# Fitting a nanobody to the helical face of an ATP-cone protein

How does a binder cover greasy side chains while accommodating the charged ones beside them? That is the problem posed by this bacterial ATP-cone domain-containing protein, where a largely helical site mixes alanine, leucine and isoleucine with threonine, arginine and lysine.

The target, possibly one domain of the full protein: MILQISLDGNDIKLTLKDGRKRVDELSWNDEYTLSEKLLPNIDDLLRKNKVSKNKIEKVTTKISKTSGVTSARIVRTVAAAWKISLELYKR

The starting binder, a 122-residue nanobody: EVQLVESGGGLVQPGGSLRLSCAASGFTFSSSILGWFRQAPGQEREFVAWIQIEVDFTYYSDSAKGRFTISRDNAKNTVYLQMNSLKPEDTGVYFCAKLNIDRETGGESVSWGQGTQVTVSS

Folding the sequences together gives this model.
């Protein structure tokens, strides 16, 4: 399974994919609460689809040029932290 | 040269508390992503917490949530891990980590400190 985190201006979209097929999606508009909502919303999306975090083999990002610096840093942090955790589990 | 120096480890009884410190140098602290990992004997390193310092965003492992708090002091270029309600399974070497993200390629890597020992035992 692949988790994609998309940020376009203040619009956040989480997309859960199986190969190229979109399995489910969660989106919201967020200007000031991304730090509070991003991780719980990822957890909710995964729980809704009965997917454990260790079944996510890849986390990708789509960050538009219209996105704020703060939101982009949060999204990149989550994606990079998840990627590093996956690399350590495979060892 | 990136340098991360951990301190504050020690021996503590179950239920006790410790605060770890990571003094950082050799990079711009205020825009960095720093964190903590731990390693018990015979185990792989395990993620504990990250902080994106510029935006004060924190990210915790499931085992750390509710018991551990990552924080920083920008004036001292230092990151902390406050550990409460410690259990024997928290025993291990705790490493400060700097998450590197290449701005051109998006590639990720980690710079590691040398670690500080935490032992939770009666």
């Amino acid at each position: 399974m692949i988790l994609q985190i998309s940020l376009d201006g203040n619009d956040i979209k989480l997309t859960l994919k199986d190969g190229r097929k979109r399995v489910d999606e969660l989106s919201w508009n967020d200007e000031y609460t991304l730090s509070e909502k991003l991780l719980p919303n990822i957890d909710d999306l995964l729980r809704k689809n009965k997917v454990s975090k260790n079944k996510i083999e890849k986390v990708t990002t789509k960050i538009s040029k219209t996105s704020g610096v703060t939101s982009a840093r949060i999204v990149r942090t989550v994606a990079a932290a998840w990627k590093i955790s996956l690399e350590l589990y495979k060892r | 040269e990136v340098q991360l120096v951990e301190s504050g480890g020690g021996l503590v009884q179950p239920g006790g508390s410790l605060r770890l410190s990571c003094a950082a140098s050799g990079f711009t602290f205020s825009s960095s992503i720093l964190g903590w990992f731990r390693q018990a004997p015979g185990q792989e390193r395990e993620f504990v917490a990250w902080i994106q310092i510029e935006v004060d965003f924190t990210y915790y492992s499931d085992s750390a949530k509710g018991r551990f708090t990552i924080s920083r002091d920008n004036a001292k270029n230092t990151v902390y891990l406050q550990m409460n309600s410690l259990k024997p399974e928290d025993t291990g070497v705790y490493f400060c980590a700097k998450l590197n993200i290449d701005r051109e390629t998006g590639g990720e890597s980690v710079s590691w400190g040398q670690g500080t020992q935490v032992t939770v035992s009666s």

All structures and outcomes here come from computation, and none from experiment. Numbering runs sequentially along each chain, with no antibody scheme. Each variant mutates the binder, mostly in its binding loops (CDR1 to CDR3), and is compared with the parent sequence, the best design so far.

1. Binder Val55 in CDR2 touches target Thr70, Arg73 and Ile74, while Val110 in CDR3 meets target Ile84. Which way does V55I+V110K shift affinity? Downward, by prediction. The variant cannot be placed reliably on the target. A charged lysine may suit the hydrophobic Ile84 poorly, but either mutation could be responsible.

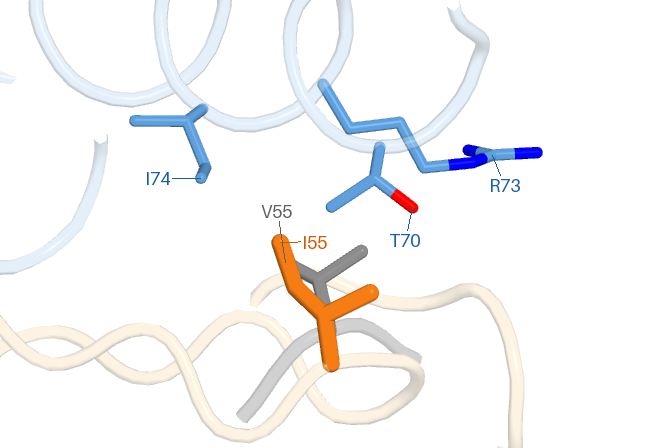
V55I overlaid on the parent's pose, with the old side chain gray, the new one orange, and target Thr70, Arg73 and Ile74 blue. Dashes in these pictures mark polar contacts in a single prediction; only those that persist from model to model count as bonds in the text.

2. Binder Phe57 lies against target Ser35, Leu39, Ile74, Thr77 and Val78, and binder Glu108 touches target Ala80 and pairs with Lys83. Is F57Y+E108V going to bind worse? Yes, worse, the model predicts. No convincing bound arrangement emerges, so the added hydroxyl and the removed charge both remain suspects.

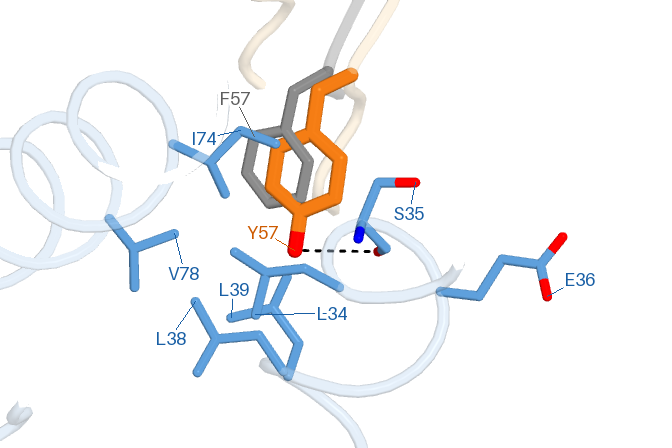
F57Y among target residues including Ser35, Leu39, Ile74 and Val78.

3. In CDR2, Glu54 forms a salt bridge with target Arg73, and Tyr59 rests on target Leu39 and Ala81. Is E54V+Y59H a weaker or stronger partner? Weaker, the calculation suggests. Its position on the target is uncertain, leaving no contacts to explain the result.

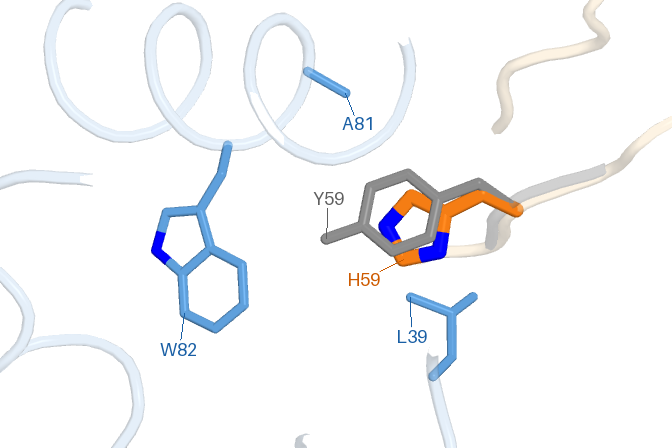
Y59H overlaid on the parent's pose, with target Leu39, Ala81 and Trp82.

4. Binder Gln52 in CDR2 leans on target Arg73, while Glu108 in CDR3 meets target Ala80 and Lys83. Where does Q52D+E108P move affinity? Predicted affinity rises, and this becomes the parent sequence. Asp52 makes a salt bridge with target Arg73 and a hydrogen bond to Thr77. Pro108 gives up the salt bridge to target Lys83 but touches Ala80, Lys83 and Ile84. Binder Ile33 and the Ser31 backbone also engage Arg73. Better polar pairing and proline's compact, nonpolar ring may both contribute.

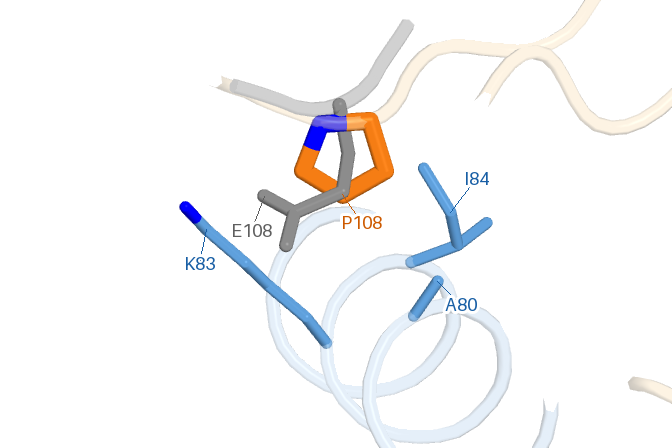
E108P beside target Ala80, Lys83 and Ile84.

5. In CDR1, the Ser31 backbone hydrogen-bonds to target Arg73, and Ile33 touches target Arg73 and Thr77. Will S31G+I33L bind worse? Yes, it is expected to. Gly31 keeps the backbone bond, but Leu33 reaches only Thr77. Leucine's different branching may fit less well, though glycine's flexibility could also matter.

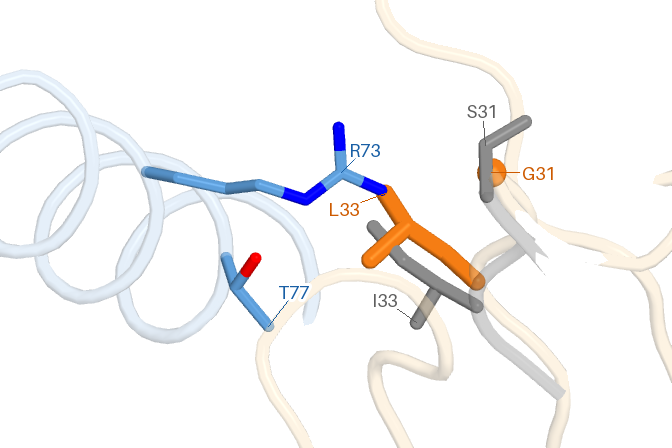
I33L and S31G with target Arg73 and Thr77.

6. Binder Ser32 only grazes target Arg73, whereas binder Phe57 sits among target Ser35, Leu39, Ile74 and Val78. Does S32P+F57Y make a weaker or stronger partner? Much weaker, by prediction, with no dependable placement. Proline could distort CDR1, and tyrosine brings a polar group to a mostly greasy patch.

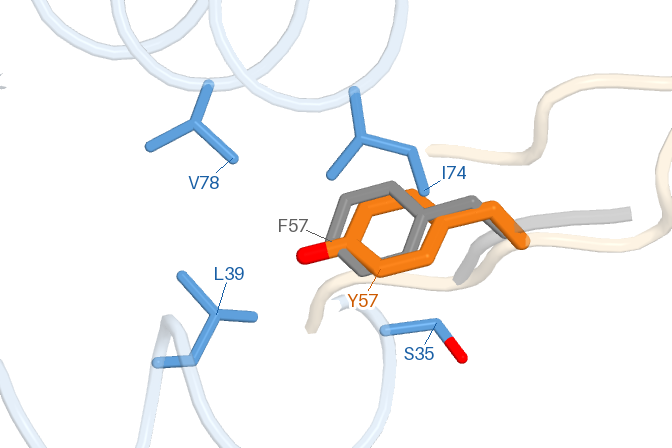
F57Y overlaid on the parent's pose, with target Ser35, Leu39, Ile74 and Val78.

7. Gly106 in CDR3 has no lasting contact with the target. In which direction does G106D shift affinity? Upward, in the model, and the mutation joins the parent sequence. Asp106 has no steady partner either, and binder Glu44 loses a salt bridge to target Arg91, so the contacts do not explain the gain. An effect on loop shape or overall charge is possible.

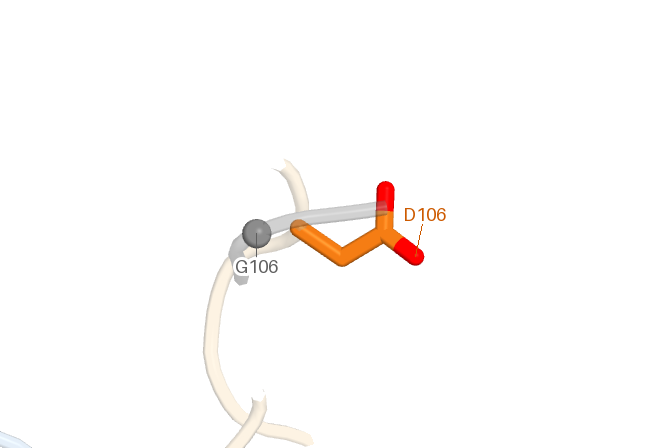
G106D, with no target residue near enough to draw.

8. Binder Glu54 pairs with target Arg73, and binder Pro108 covers target Ala80, Lys83 and Ile84. Is E54D+P108Y going to bind worse? Yes, computed binding weakens. Asp54 keeps the salt bridge, and Tyr108 even adds a hydrogen bond to target Glu87. However, binder Asp52 loses its bond to target Thr77, and binder Leu99 leaves target Ala81. The new contact may come at the expense of the central fit.

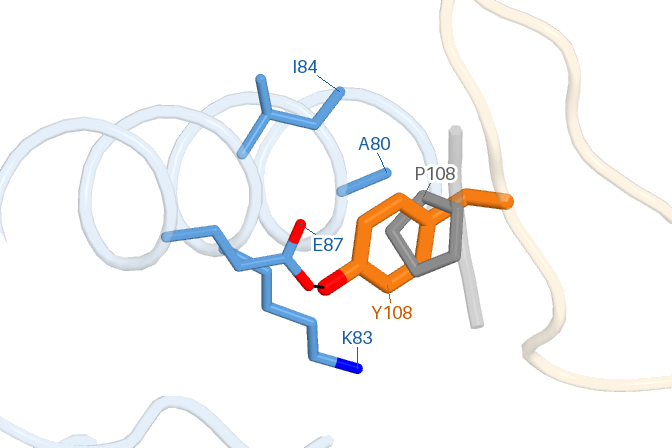
P108Y with target Ala80, Lys83, Ile84 and Glu87.

9. Ser32 in CDR1 makes only glancing contact with target Arg73. Is S32Y a weaker or stronger partner? Apparently neither: predicted binding is about the same, and the parent sequence stays. Tyr32 also just brushes Arg73, suggesting that the larger side chain finds little to hold.

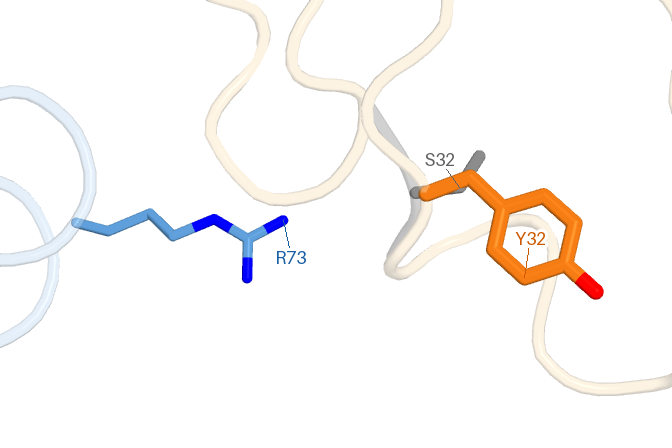
S32Y near target Arg73.

10. Binder Ile33 contacts target Arg73 and Thr77, and binder Tyr59 contacts target Leu39 and Ala81. Which way does I33L+Y59L move affinity? It is predicted to drop. Leu33 again loses Arg73, Leu59 trades Ala81 for target Val78, and binder Leu99 also slips off Ala81. The fit may be looser, but this pair cannot show which leucine is costly.

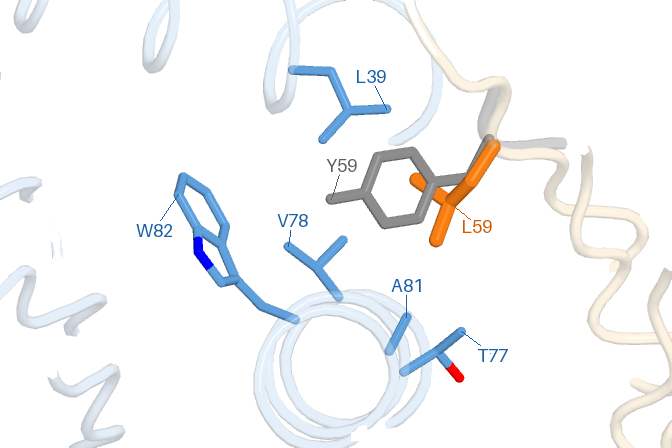
Y59L with target Leu39, Thr77, Val78, Ala81 and Trp82.

11. Binder Val55 now touches target Thr70 and Arg73, while Arg103 in CDR3 has no stable partner. Will V55I+R103E bind worse? Yes, according to the model. Ile55 loses Thr70, Glu103 stays unengaged, and the bond from binder Asp52 to target Thr77 disappears. Extra bulk at 55 may displace CDR2, which would also fit variant 1, although neither tests it alone.

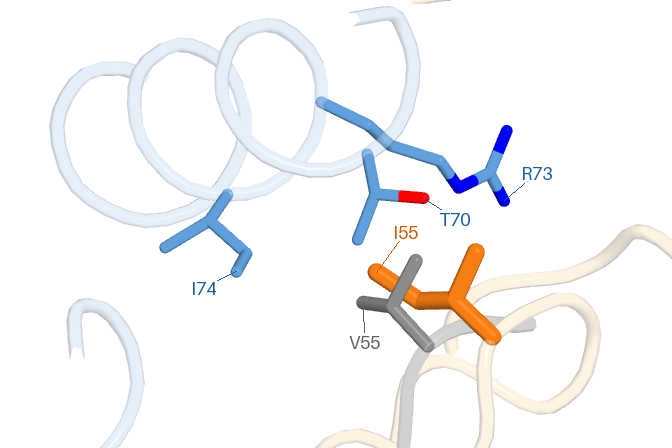
V55I beside target Thr70, Arg73 and Ile74.

12. Binder Ile33 rests on target Arg73 and Thr77, and binder Arg103 holds nothing steadily. Is I33F+R103I the weaker or stronger partner? Far weaker, in the prediction. Phe33 retains only Thr77, and Ile103 gains no lasting contact. Binder Asp52 loses its hydrogen bond to Thr77, and binder Leu99 loses target Ala81. The ring is plausibly too bulky for this spot.

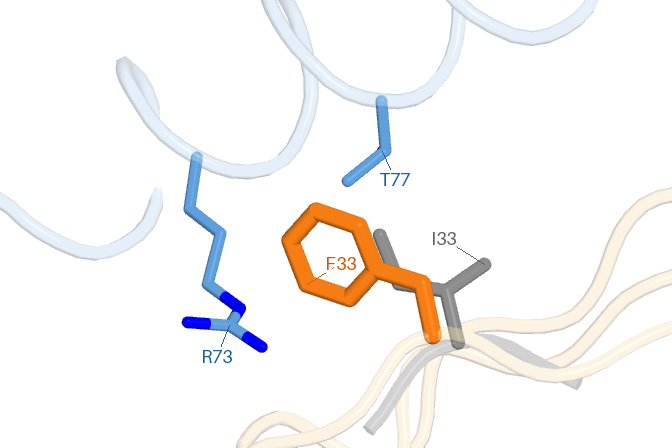
I33F with target Arg73 and Thr77.

13. Phe57 in CDR2 nestles against target Ser35, Leu39, Ile74 and Val78. Where does F57Y alone take affinity? Downward, the calculation indicates. Tyr57 gains a hydrogen bond to the Ser35 backbone but loses Leu39 and Val78. Accommodating the hydroxyl probably costs more in hydrophobic packing than the new bond repays.

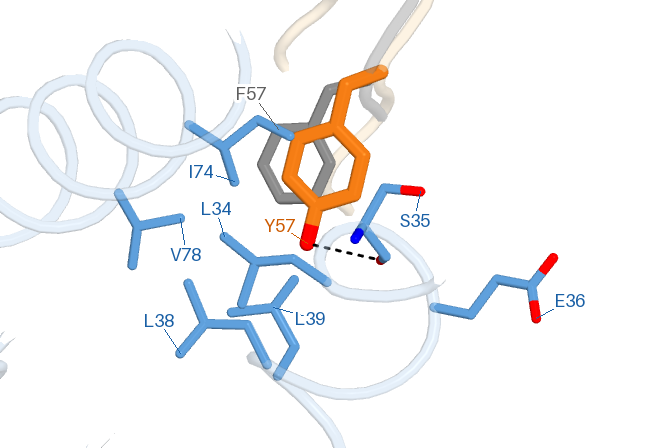
F57Y surrounded by target residues including Ser35, Leu39, Ile74 and Val78.

14. Binder Asp52 links target Arg73 and Thr77, while binder Arg103 lacks a regular contact. Is D52Q+R103E going to bind worse? Yes, modelled binding is weaker. Gln52 touches both target residues without the salt bridge or hydrogen bond, and Glu103 merely skims target Arg76. Binder Ser31 and Ile33 also release Arg73. This mirrors variant 4 and suggests that aspartate holds the arginine in place, though each comparison includes a second mutation.

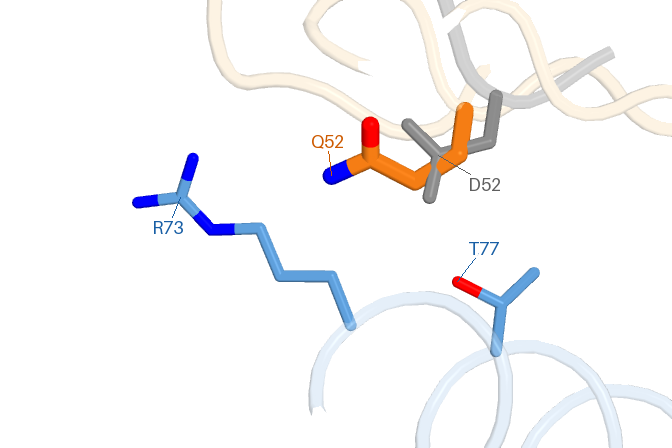
D52Q with target Arg73 and Thr77.

15. Binder Ser31 bonds to target Arg73 through its backbone, and binder Val110 sits on target Ile84. Does S31W+V110F give a weaker or stronger partner? A much weaker one is predicted, and no trustworthy complex emerges. Either large aromatic side chain might crowd the interface.

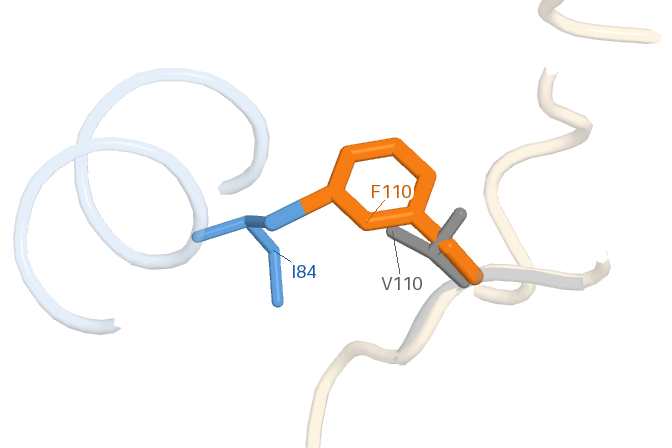
V110F beside target Ile84.

16. Ile33 in CDR1 spans target Arg73 and Thr77. In which direction does I33L by itself shift affinity? Sharply downward, by prediction. Leu33 loses Arg73, while binder Leu99 and Ile101 lose target Ala81 and Ala80, respectively. Leucine and isoleucine are isomers, so shape is the likely cause: a branch next to the backbone seems to fit here. The contacts do not explain why the drop was milder in variants 5 and 10.

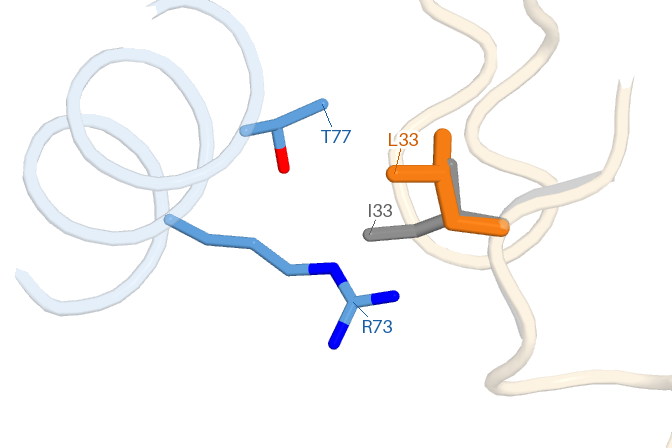
I33L with target Arg73 and Thr77.

17. Trp50 in CDR2 covers target Ala81, and Gly107 in CDR3 has no persistent contact. Will W50I+G107D bind worse? No, it is expected to bind about equally, and the parent sequence is kept. Ile50 hardly reaches Ala81, and Asp107 stays free. New contacts elsewhere, including binder Phe37 with target Ile84 and binder Arg45 with target Leu88, may compensate.

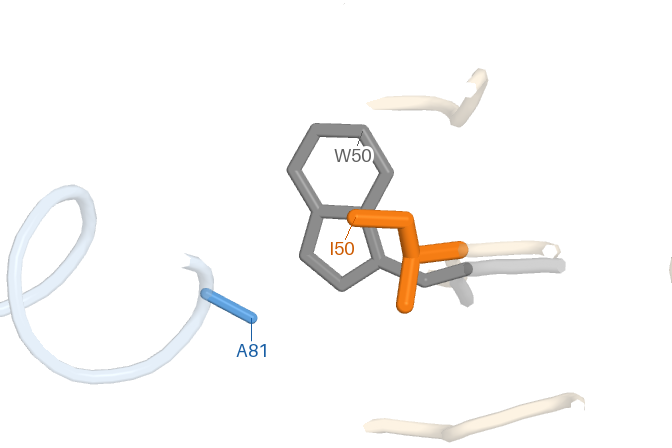
W50I near target Ala81.

18. Binder Glu54 forms a salt bridge with target Arg73, and binder Tyr59 lies on target Leu39 and Ala81. Is E54Q+Y59L a weaker or stronger partner? Stronger, the model suggests, and both mutations are carried forward. Gln54 hydrogen-bonds to Arg73, and Leu59 keeps Leu39. With binder Asp52 already pairing with the arginine, a second acid may be unnecessary, and leucine may suffice against a hydrophobic neighbor. Neither mutation can be credited alone.

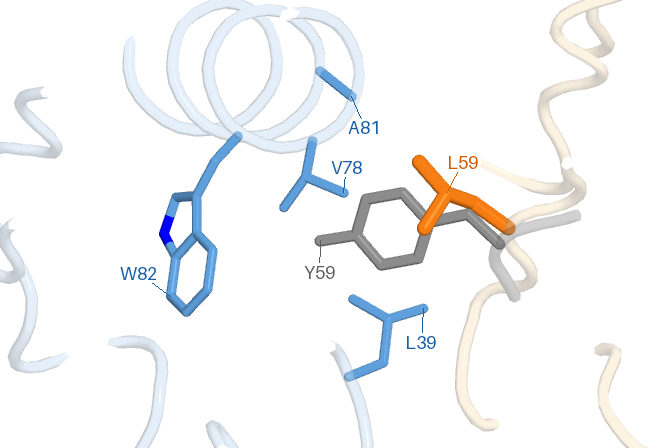
Y59L with target Leu39, Val78, Ala81 and Trp82.

The best design overall is variant 18, which carries Q52D+E54Q+Y59L+G106D+E108P. It is predicted to bind far better than the starting nanobody, with moderate confidence in the modelled interface.

Its sequence: EVQLVESGGGLVQPGGSLRLSCAASGFTFSSSILGWFRQAPGQEREFVAWIDIQVDFTLYSDSAKGRFTISRDNAKNTVYLQMNSLKPEDTGVYFCAKLNIDRETDGPSVSWGQGTQVTVSS

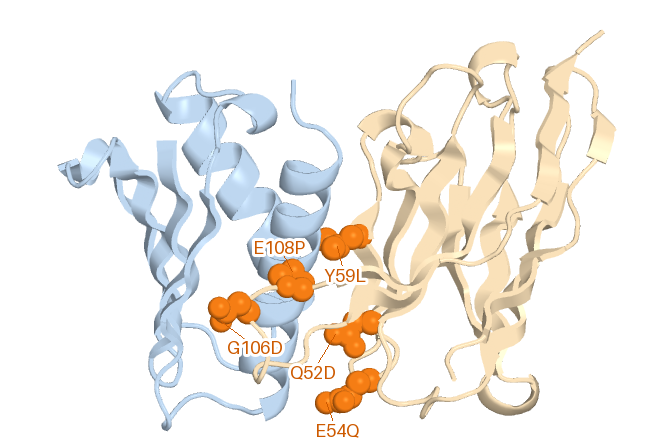
The final complex, with the target pale blue, the binder pale orange and side chains that differ from the start as orange spheres.

So what does this target want from a binder? Around target Arg73 and Thr77, the predictions favor a closely fitted polar network: aspartate at binder position 52, a hydrogen-bonding partner such as glutamine at 54, and the backbone of 31. Beside these they favor isoleucine at 33, where even leucine is costly.

Elsewhere, they favor hydrophobic side chains matched to the surface. Binder Phe57 covers target Ile74 and Val78, binder Val55 meets target Thr70, and binder Leu59 meets target Leu39. In CDR3, Leu99, Pro108 and Val110 share the target helix from Ala80 to Ile84. Aspartate at binder position 106 helps without any steady contact, while positions 32 and 50 tolerate at least some change.

The clearest things to avoid, in these predictions, are reshaping binder Ile33 and adding a hydroxyl to binder Phe57. Proline at 32 and larger side chains at 31, 55, 108 or 110 also look unfavorable, though that evidence comes only from paired mutations. An extra hydrogen bond appears to be a poor bargain here when it disturbs the existing fit.